# Side-chain replacements in a minibinder against a DUF4219 domain-containing protein

The site on this DUF4219 domain-containing protein from Magnoliopsida poses a mixed chemical problem. Aromatic side chains lie exposed on its helices, with lysines on one flank, glutamates on the other and loops at the margins. A binder must cover the nonpolar surface while accommodating both charges.

Target sequence: MASSMNLQVPHLTKENYENWSLQMKALFGSQDIWEIVEKGYVEHQEEAVLSTDQRELLKESIKNDKKALFFIYQALDEANFEKVASASTSKQAWEILQVAYKGIDKIKKIRLQTFRAKFEALQMKEAENVEDYFTRVLTIVNQLRRYGETLEDIQVIEKILRSVNDKFEHIIVAIEEAKDIERMTIDELMGSLMAYEQKKIRKSRILSNKFFNQSSH

Starting binder, a 68-residue minibinder that meets the site with two helices: MLSKEEAEEMLEWVERAFESIKSRFSKKAKKSSGKSKKRIKKAIERAREAYEEFSEELKEQLDLFEKQ

The predicted pose of the binder on its target:
Amino acid sequence: MASSMNLQVPHLTKENYENWSLQMKALFGSQDIWEIVEKGYVEHQEEAVLSTDQRELLKESIKNDKKALFFIYQALDEANFEKVASASTSKQAWEILQVAYKGIDKIKKIRLQTFRAKFEALQMKEAENVEDYFTRVLTIVNQLRRYGETLEDIQVIEKILRSVNDKFEHIIVAIEEAKDIERMTIDELMGSLMAYEQKKIRKSRILSNKFFNQSSH
Amino acid sequence: MLSKEEAEEMLEWVERAFESIKSRFSKKAKKSSGKSKKRIKKAIERAREAYEEFSEELKEQLDLFEKQ
Repeated sequence: MASSMNLQVPHLTKENYENWSLQMKALFGSQDIWEIVEKGYVEHQEEAVLSTDQRELLKESIKNDKKALFFIYQALDEANFEKVASASTSKQAWEILQVAYKGIDKIKKIRLQTFRAKFEALQMKEAENVEDYFTRVLTIVNQLRRYGETLEDIQVIEKILRSVNDKFEHIIVAIEEAKDIERMTIDELMGSLMAYEQKKIRKSRILSNKFFNQSSH
Repeated sequence: MLSKEEAEEMLEWVERAFESIKSRFSKKAKKSSGKSKKRIKKAIERAREAYEEFSEELKEQLDLFEKQ
């Protein structure tokens, strides 16, 4: 008598339809009711023309359909329940959800492909500061992770190291030669590059002020 | 074939599941009007019918264990 006797009906979300549908099929299989959800049953208007065996089969089908529909309802939030409220059978409810979410899964896959391409194309722009560049990188990384990409911090750090502009070459070489990048956080890399950037800005401002003072007029 | 303990646990689960369904969908029905509200109320009634039949089946199994 394990805790597994509490039926765990998975909750349907916009992000999990494919996994949810597999889990629900397994649940329906364990209850021996998947066939009624997949294929439905024949509804008869006049039970009097059915044999005794046909009537008993119909009663069993209706019972199993009610059980399947109950499990589907338990899985749904209010918005999804409204979508299936017109369905009178588990097959009808299942097909409504399938149609509604098939397009969402396709859009999710296209977006994942788009974000992968954007991540690969990331390069620090010439006039872009470190903070703005990291913001662009992390925005794409967060989207990739949201859609299930297993993108580890080391992969992000390595992308940043090879894609910052040339003025950071000295500090990048120092970081890579230290060989601590496996222990480095993204925040630590950002801080190092920002500190280096501020030193470069201060030096450039001093030189520009000397030039301006000599050439003013 | 459920054991007695399994049937008792499932009966409790079915009752909790129906109360959850009823609560969530009654809330949606209150926010809805017209044909949508009517469809939602009918779907709640379908859930009640399923709950009642599921419960009756489990109680019959429990009664069989009492006779054994």

All structures and binding changes are computed predictions, not measurements. Each design is built on the incumbent, the best design so far, and compared with it. Replacements come in pairs, so neither member can be assigned the outcome alone.

## W13R/A43R

The W13R/A43R variant is predicted to be a much weaker binder than the incumbent. In the starting binder, W13 on helix 1 lies against target L7, V9, F70, F71 and Q74, while A43 on helix 2 fits against target F81 and A85. The variant cannot be placed reliably, plausibly because long, charged arginines suit neither of these largely nonpolar spots.

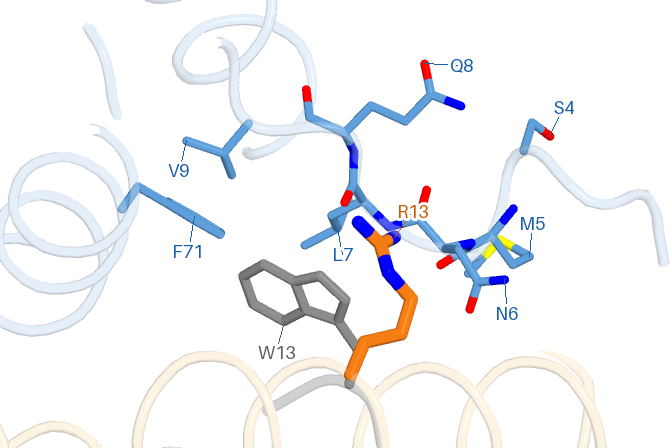
W13R laid onto the earlier design's pose near target L7, V9 and F71, with the old side chain gray, the new one orange and target residues blue. The close-ups each come from a single predicted structure, whose polar contacts are dashed; the discussion ignores those that don't recur across predictions.

## R39D/I44L

The predicted effect of R39D/I44L is improved binding, and this design becomes the incumbent. On helix 2, D39 rests against target A85 and S86 as the arginine did, and L44, like the isoleucine, only grazes target F81. These unchanged contacts do not explain the gain.

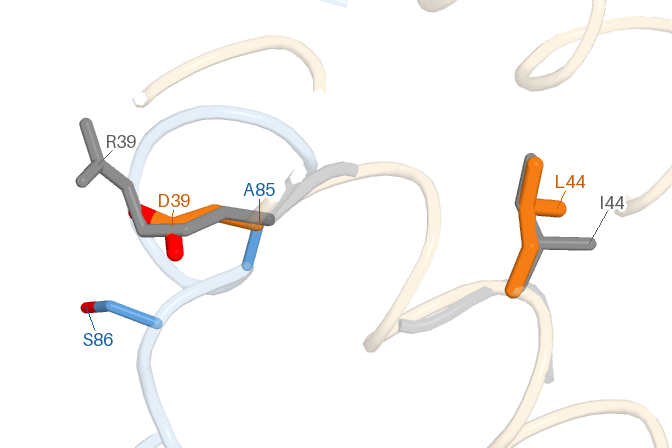
R39D/I44L, with target A85 and S86.

## R46Q/F54E

Carrying R46Q/F54E, the binder is expected to bind worse than the incumbent. Both positions lie on helix 2. Q46 keeps a hydrogen bond to the target backbone at A87 and adds one to Y73, but lacks the arginine's hold on A85 and S88. E54 pairs with target K67 while giving up the phenylalanine's contact with F70 and F71.

The binder's salt bridges also shift: E49 gains target K66, E53 loses it, and E57 loses K67. The new polar contacts apparently do not compensate for the lost ones and the reduced aromatic cover.

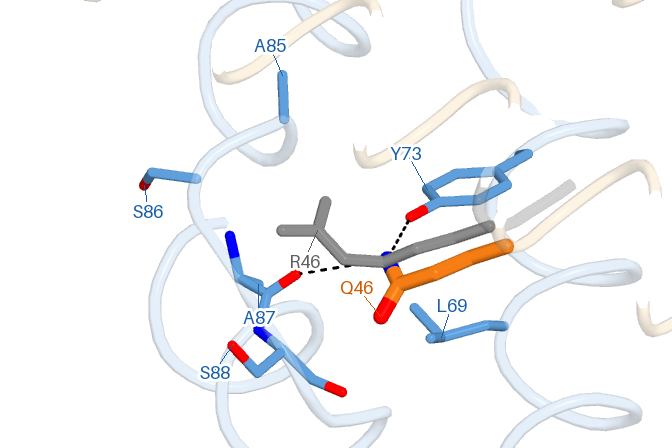
R46Q, with target Y73 and A85 through S88.

## E9N/I21W

With E9N/I21W, the model indicates a far poorer binder than the incumbent. Position 9 only skims the target's N-terminus before and after. Further along helix 1, I21 sits against target F70, Y73 and Q74, whereas W21 leaves F70 and reaches F81. Binder R24 also loses its hydrogen bond to target Q74. The indole may be too bulky for the isoleucine's space.

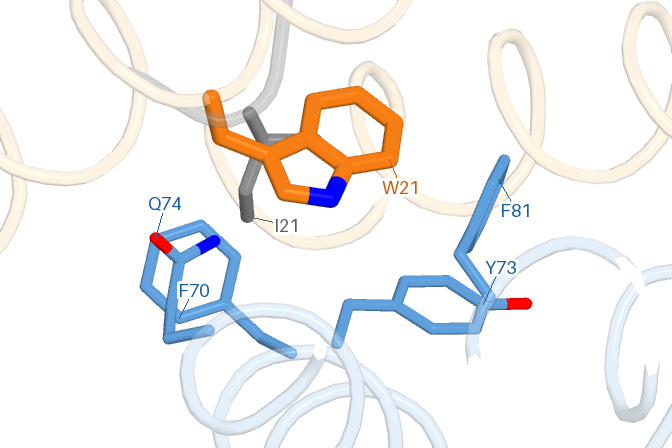
I21W, with target F70, Y73, Q74 and F81.

## E9R/D39N

Per the model, binding after E9R/D39N moves neither up nor down, and the incumbent stays. R9 has no persistent partner, where the glutamate merely brushed target S4. N39 preserves the contact with target A85 and S86. Barring offsetting effects, neither position appears to need a negative charge.

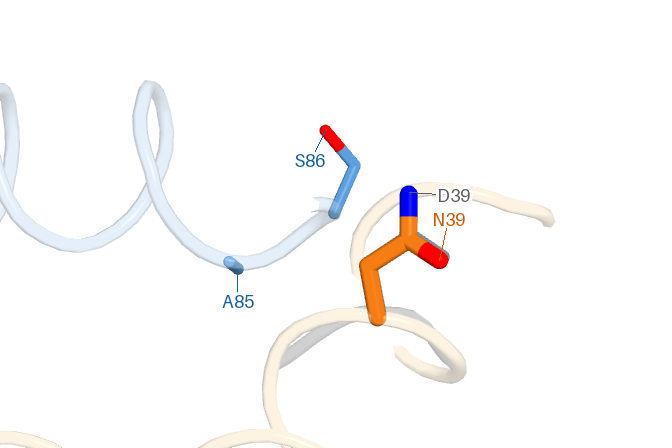
D39N, with target A85 and S86.

## E6A/I21F

Built from the incumbent, the E6A/I21F variant is predicted to be the weaker binder. A6, early in helix 1, loses the glutamate's contact with target M5. F21 retains target Y73 but trades F70 and Q74 for F81, and binder F54 also parts from F70. Both aromatic replacements at position 21 thus lose F70, suggesting that isoleucine fits this spot better than a ring.

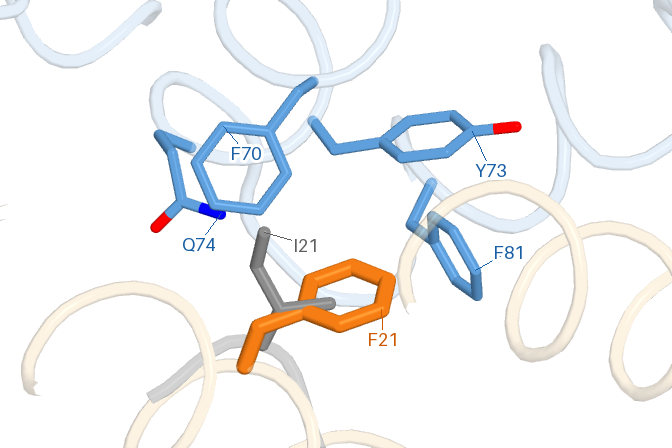
I21F, with target F70, Y73, Q74 and F81.

## E12K/A47V

The E12K/A47V variant is modelled as a much weaker binder than the incumbent. Position 12 on helix 1 makes no lasting target contact with either charge. On helix 2, A47 faces target Y73, and V47 touches F70 as well. The added contact does not account for the decline, although a branched side chain may crowd these rings, and valine is less favorable in a helix than alanine.

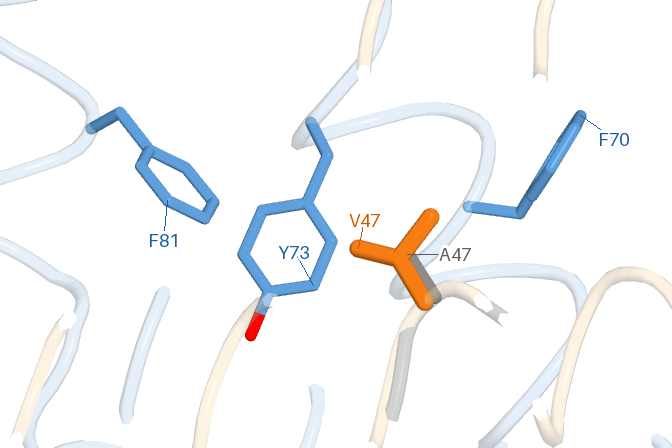
A47V, with target F70, Y73 and F81.

## E9Q/R46Y

The computed effect of E9Q/R46Y is sharply reduced binding. Position 9 stays peripheral, grazing target M5. Y46 keeps contact with target S88 but loses the arginine's hydrogen bonds to the backbone of A85 and A87. A flexible side chain with several donors probably suits this stretch of backbone better than tyrosine or the earlier glutamine.

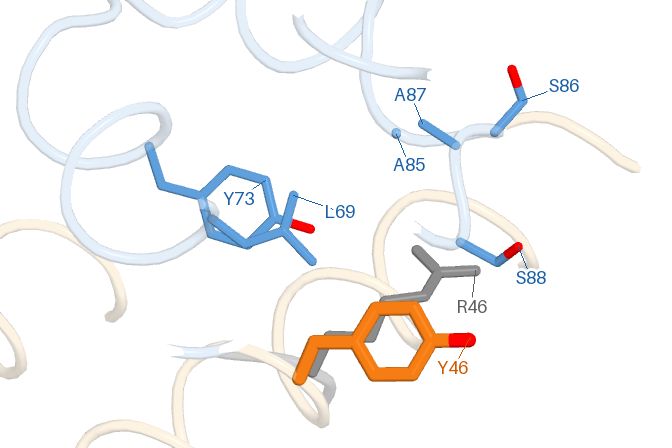
R46Y, with target Y73 and A85 through S88.

## F18W/K28L

Carrying F18W/K28L, the binder is predicted to bind better, and both helix 1 replacements are carried forward. W18 meets target F70, as the phenylalanine did. L28 stays against target E78 but gives up the lysine's salt bridge with E82.

Elsewhere, binder Y51 gains contact with target F70, I40 with E82 and W13 with Q74, while R24 loses its hydrogen bond to Q74. Fuller packing around F70 may outweigh the lost polar interactions, which evidently are not essential.

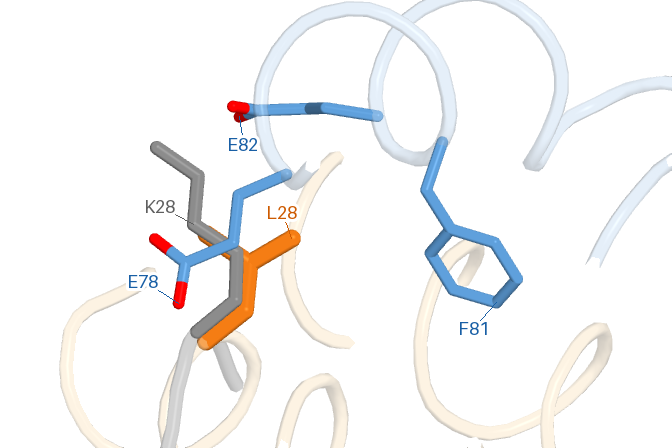
K28L, with target E78, F81 and E82.

## S36D/L44Q

With S36D/L44Q, the binder is likely far poorer than the incumbent, according to the model. S36 on helix 2 hydrogen-bonds to target E82, whereas D36 has no stable partner, as might be expected if the carboxylates repel. Q44 loses the leucine's marginal contact with target F81. Helix 1 contacts also rearrange, with binder F25 leaving target D77 and E78 and R24 finding new partners nearby.

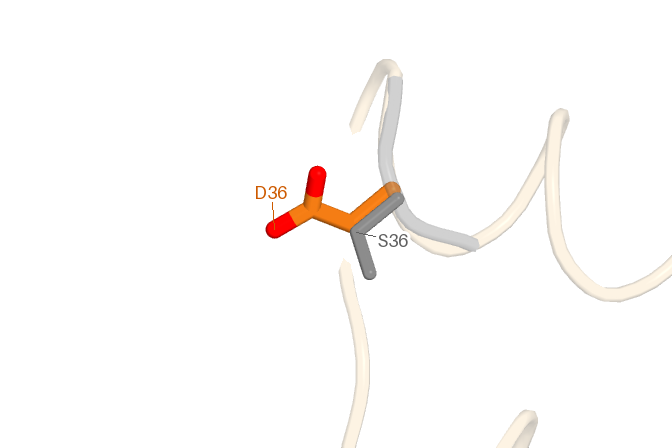
S36D, with the old binder laid onto the new pose and no target residue close enough to be drawn.

## F25L/L28S

Per the model, binding after F25L/L28S moves steeply downward. F25 on helix 1 spans target D77, E78 and F81, but L25 reaches only F81. S28 exchanges the leucine's packing against target E78 for a hydrogen bond to its backbone. Binder R24 gains hydrogen bonds to target Q74, while A43 loses contact with F81. The smaller side chains probably leave this end of the interface underfilled.

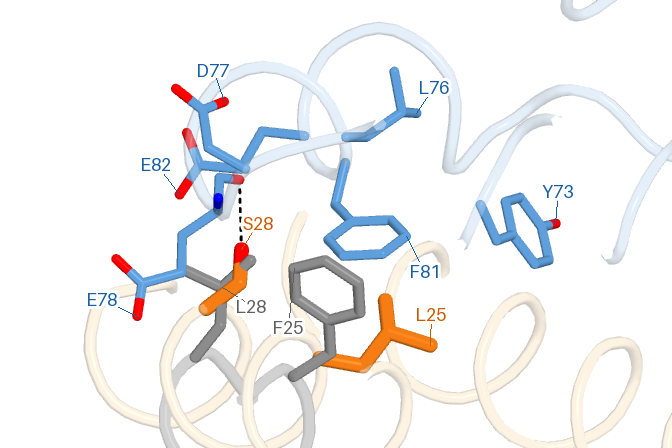
F25L/L28S, with target D77, E78, F81 and E82.

## I21V/D39S

Derived from the incumbent, the I21V/D39S variant is expected to be the weaker binder. V21 keeps target Y73 but no longer reaches F70 or Q74, and S39 keeps target A85 but not S86. Taken with the aromatic variants, this suggests a narrow size preference at position 21, although the shorter side chain at 39 may also contribute.

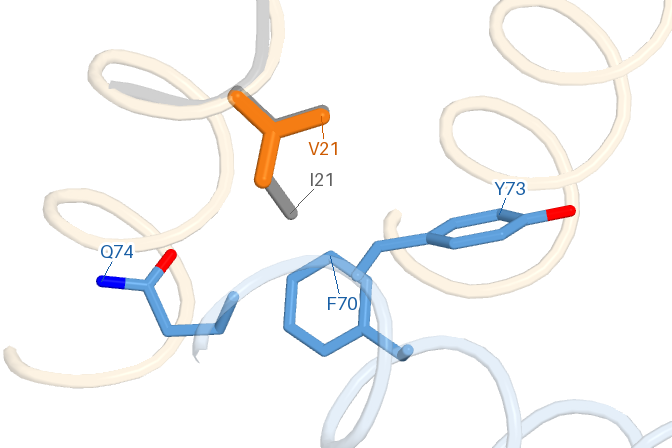
I21V, with target F70, Y73 and Q74.

## F25I/E57S

The F25I/E57S variant is predicted to be a weaker binder than the incumbent. Like leucine, I25 retains target F81 but loses D77 and E78, consistent with a need for the ring's reach. On helix 2, E57 forms salt bridges with target K63 and K67, whereas the short, neutral S57 only brushes K63. Either loss could contribute.

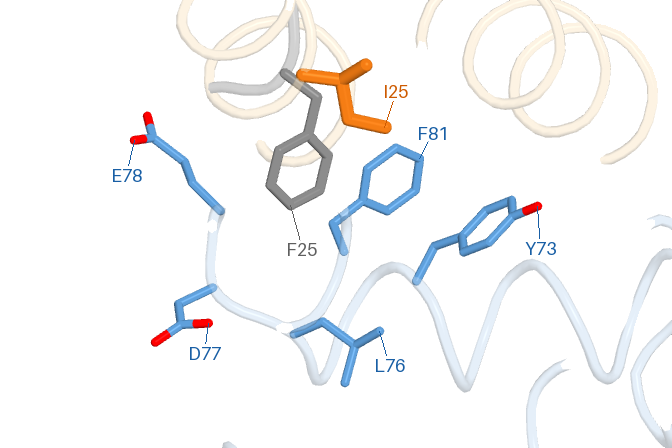
F25I, with target D77, E78 and F81.

## D39Y/A47W

The modelled effect of D39Y/A47W is greatly reduced binding. Large rings replace the aspartate beside target A85 and S86 and the alanine against target Y73. No dependable bound arrangement emerges, so new contacts cannot be assigned. Steric obstruction along helix 2 is a reasonable inference.

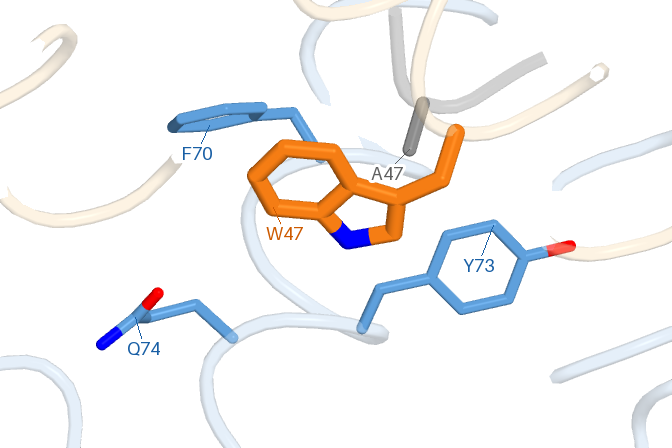
A47W, with target F70, Y73 and Q74.

## S36N/A47Y

Carrying S36N/A47Y, the binder is expected to bind far worse than the incumbent. N36 preserves the hydrogen bond to target E82. Y47 keeps target Y73, adds F70 and hydrogen-bonds to Q74, but binder W18 and I21 lose F70, and A17 loses Q74. The tyrosine appears to make its contacts at the expense of helix 1.

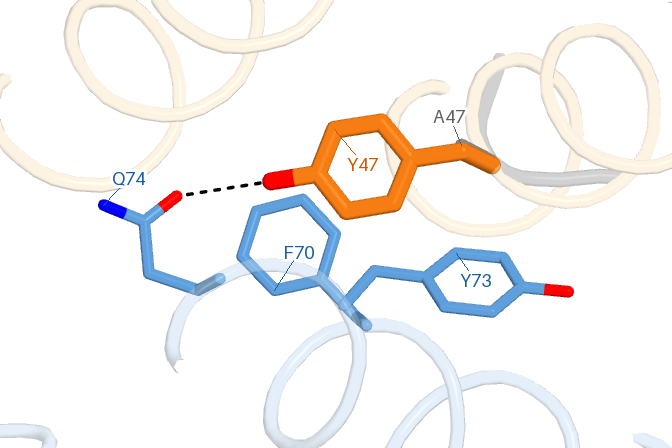
A47Y, with target F70, Y73 and Q74.

## M10F/A47M

With M10F/A47M, the prediction is a poorer binder than the incumbent. F10 on helix 1 contacts target L7, as the methionine did. M47 extends beyond target Y73 to L69 and F70, while binder W13 and A17 lose target Q74. Flexibility may make methionine less disruptive than the other replacements at 47, but every design enlarging this alanine falls behind.

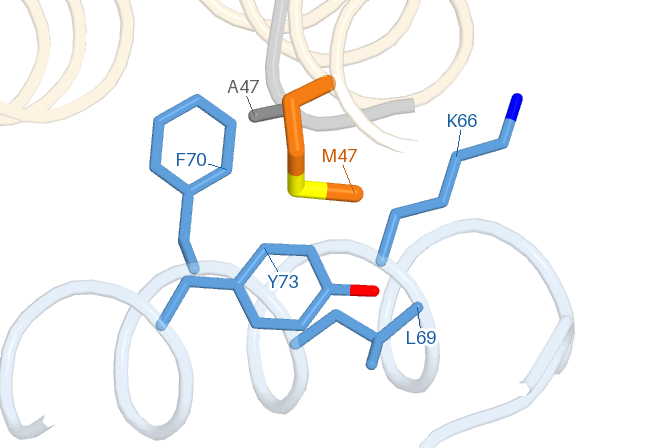
A47M, with target K66, L69, F70 and Y73.

## E53N/F54W

Per the model, binding after E53N/F54W moves upward, and this design becomes the incumbent. N53 gives up the salt bridge with target K66 and only skims that residue, but binder E49 takes over the pairing. W54 keeps target K67 and F71 and adds F70, which F54 does not reach in the preceding incumbent. The broader ring plausibly covers the aromatic patch more fully, the reverse of what glutamate does here.

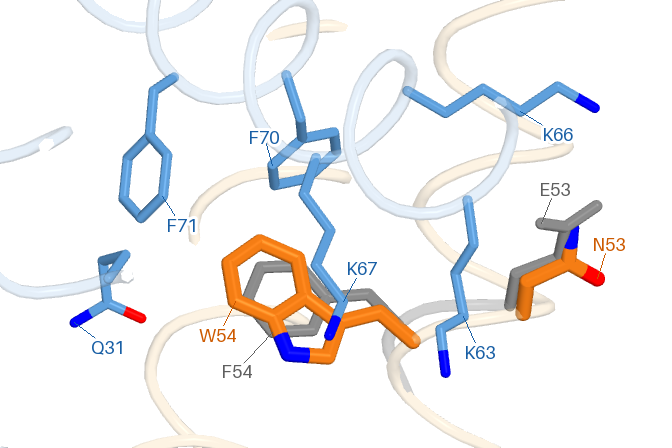
E53N/F54W, with target K66, K67, F70 and F71.

## What the target favors

The best design overall carries F18W/K28L/R39D/I44L/E53N/F54W and is predicted to bind far better than the starting binder, with a confidently modelled interface.

Final sequence: MLSKEEAEEMLEWVERAWESIKSRFSKLAKKSSGKSKKDIKKALERAREAYENWSEELKEQLDLFEKQ

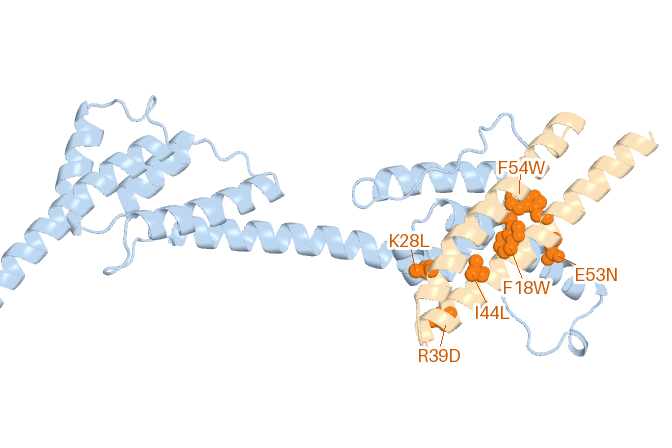
The whole final complex, with the target pale blue, the binder pale orange and side chains that differ from the start shown as orange spheres.

The predictions favor a nonpolar core around target F70, F71, Y73 and F81. Large aromatic side chains suit binder positions 13, 18 and 54, which converge on F70, and position 25, which spans target D77, E78 and F81. Position 21 appears best served by isoleucine, and 47 by alanine. Alanine at 43 and leucine at 28 also belong to the favored arrangement.

At the rim, the predictions favor binder R46 for hydrogen bonds to the target backbone at A85 and A87, a neutral donor such as S36 for target E82, and glutamates at 49 and 57 for target K63, K66 and K67. Binder position 39 accepts aspartate or asparagine, and position 9 contributes little contact.

Although each rests on paired replacements, the changes that the predictions disfavor are enlarging A47, resizing I21, removing the ring at 25, replacing R46, introducing charge at 13, 43 or 54, and setting an acid at 36 opposite target E82. Added contacts appear unhelpful when they displace existing packing over the target's aromatic residues.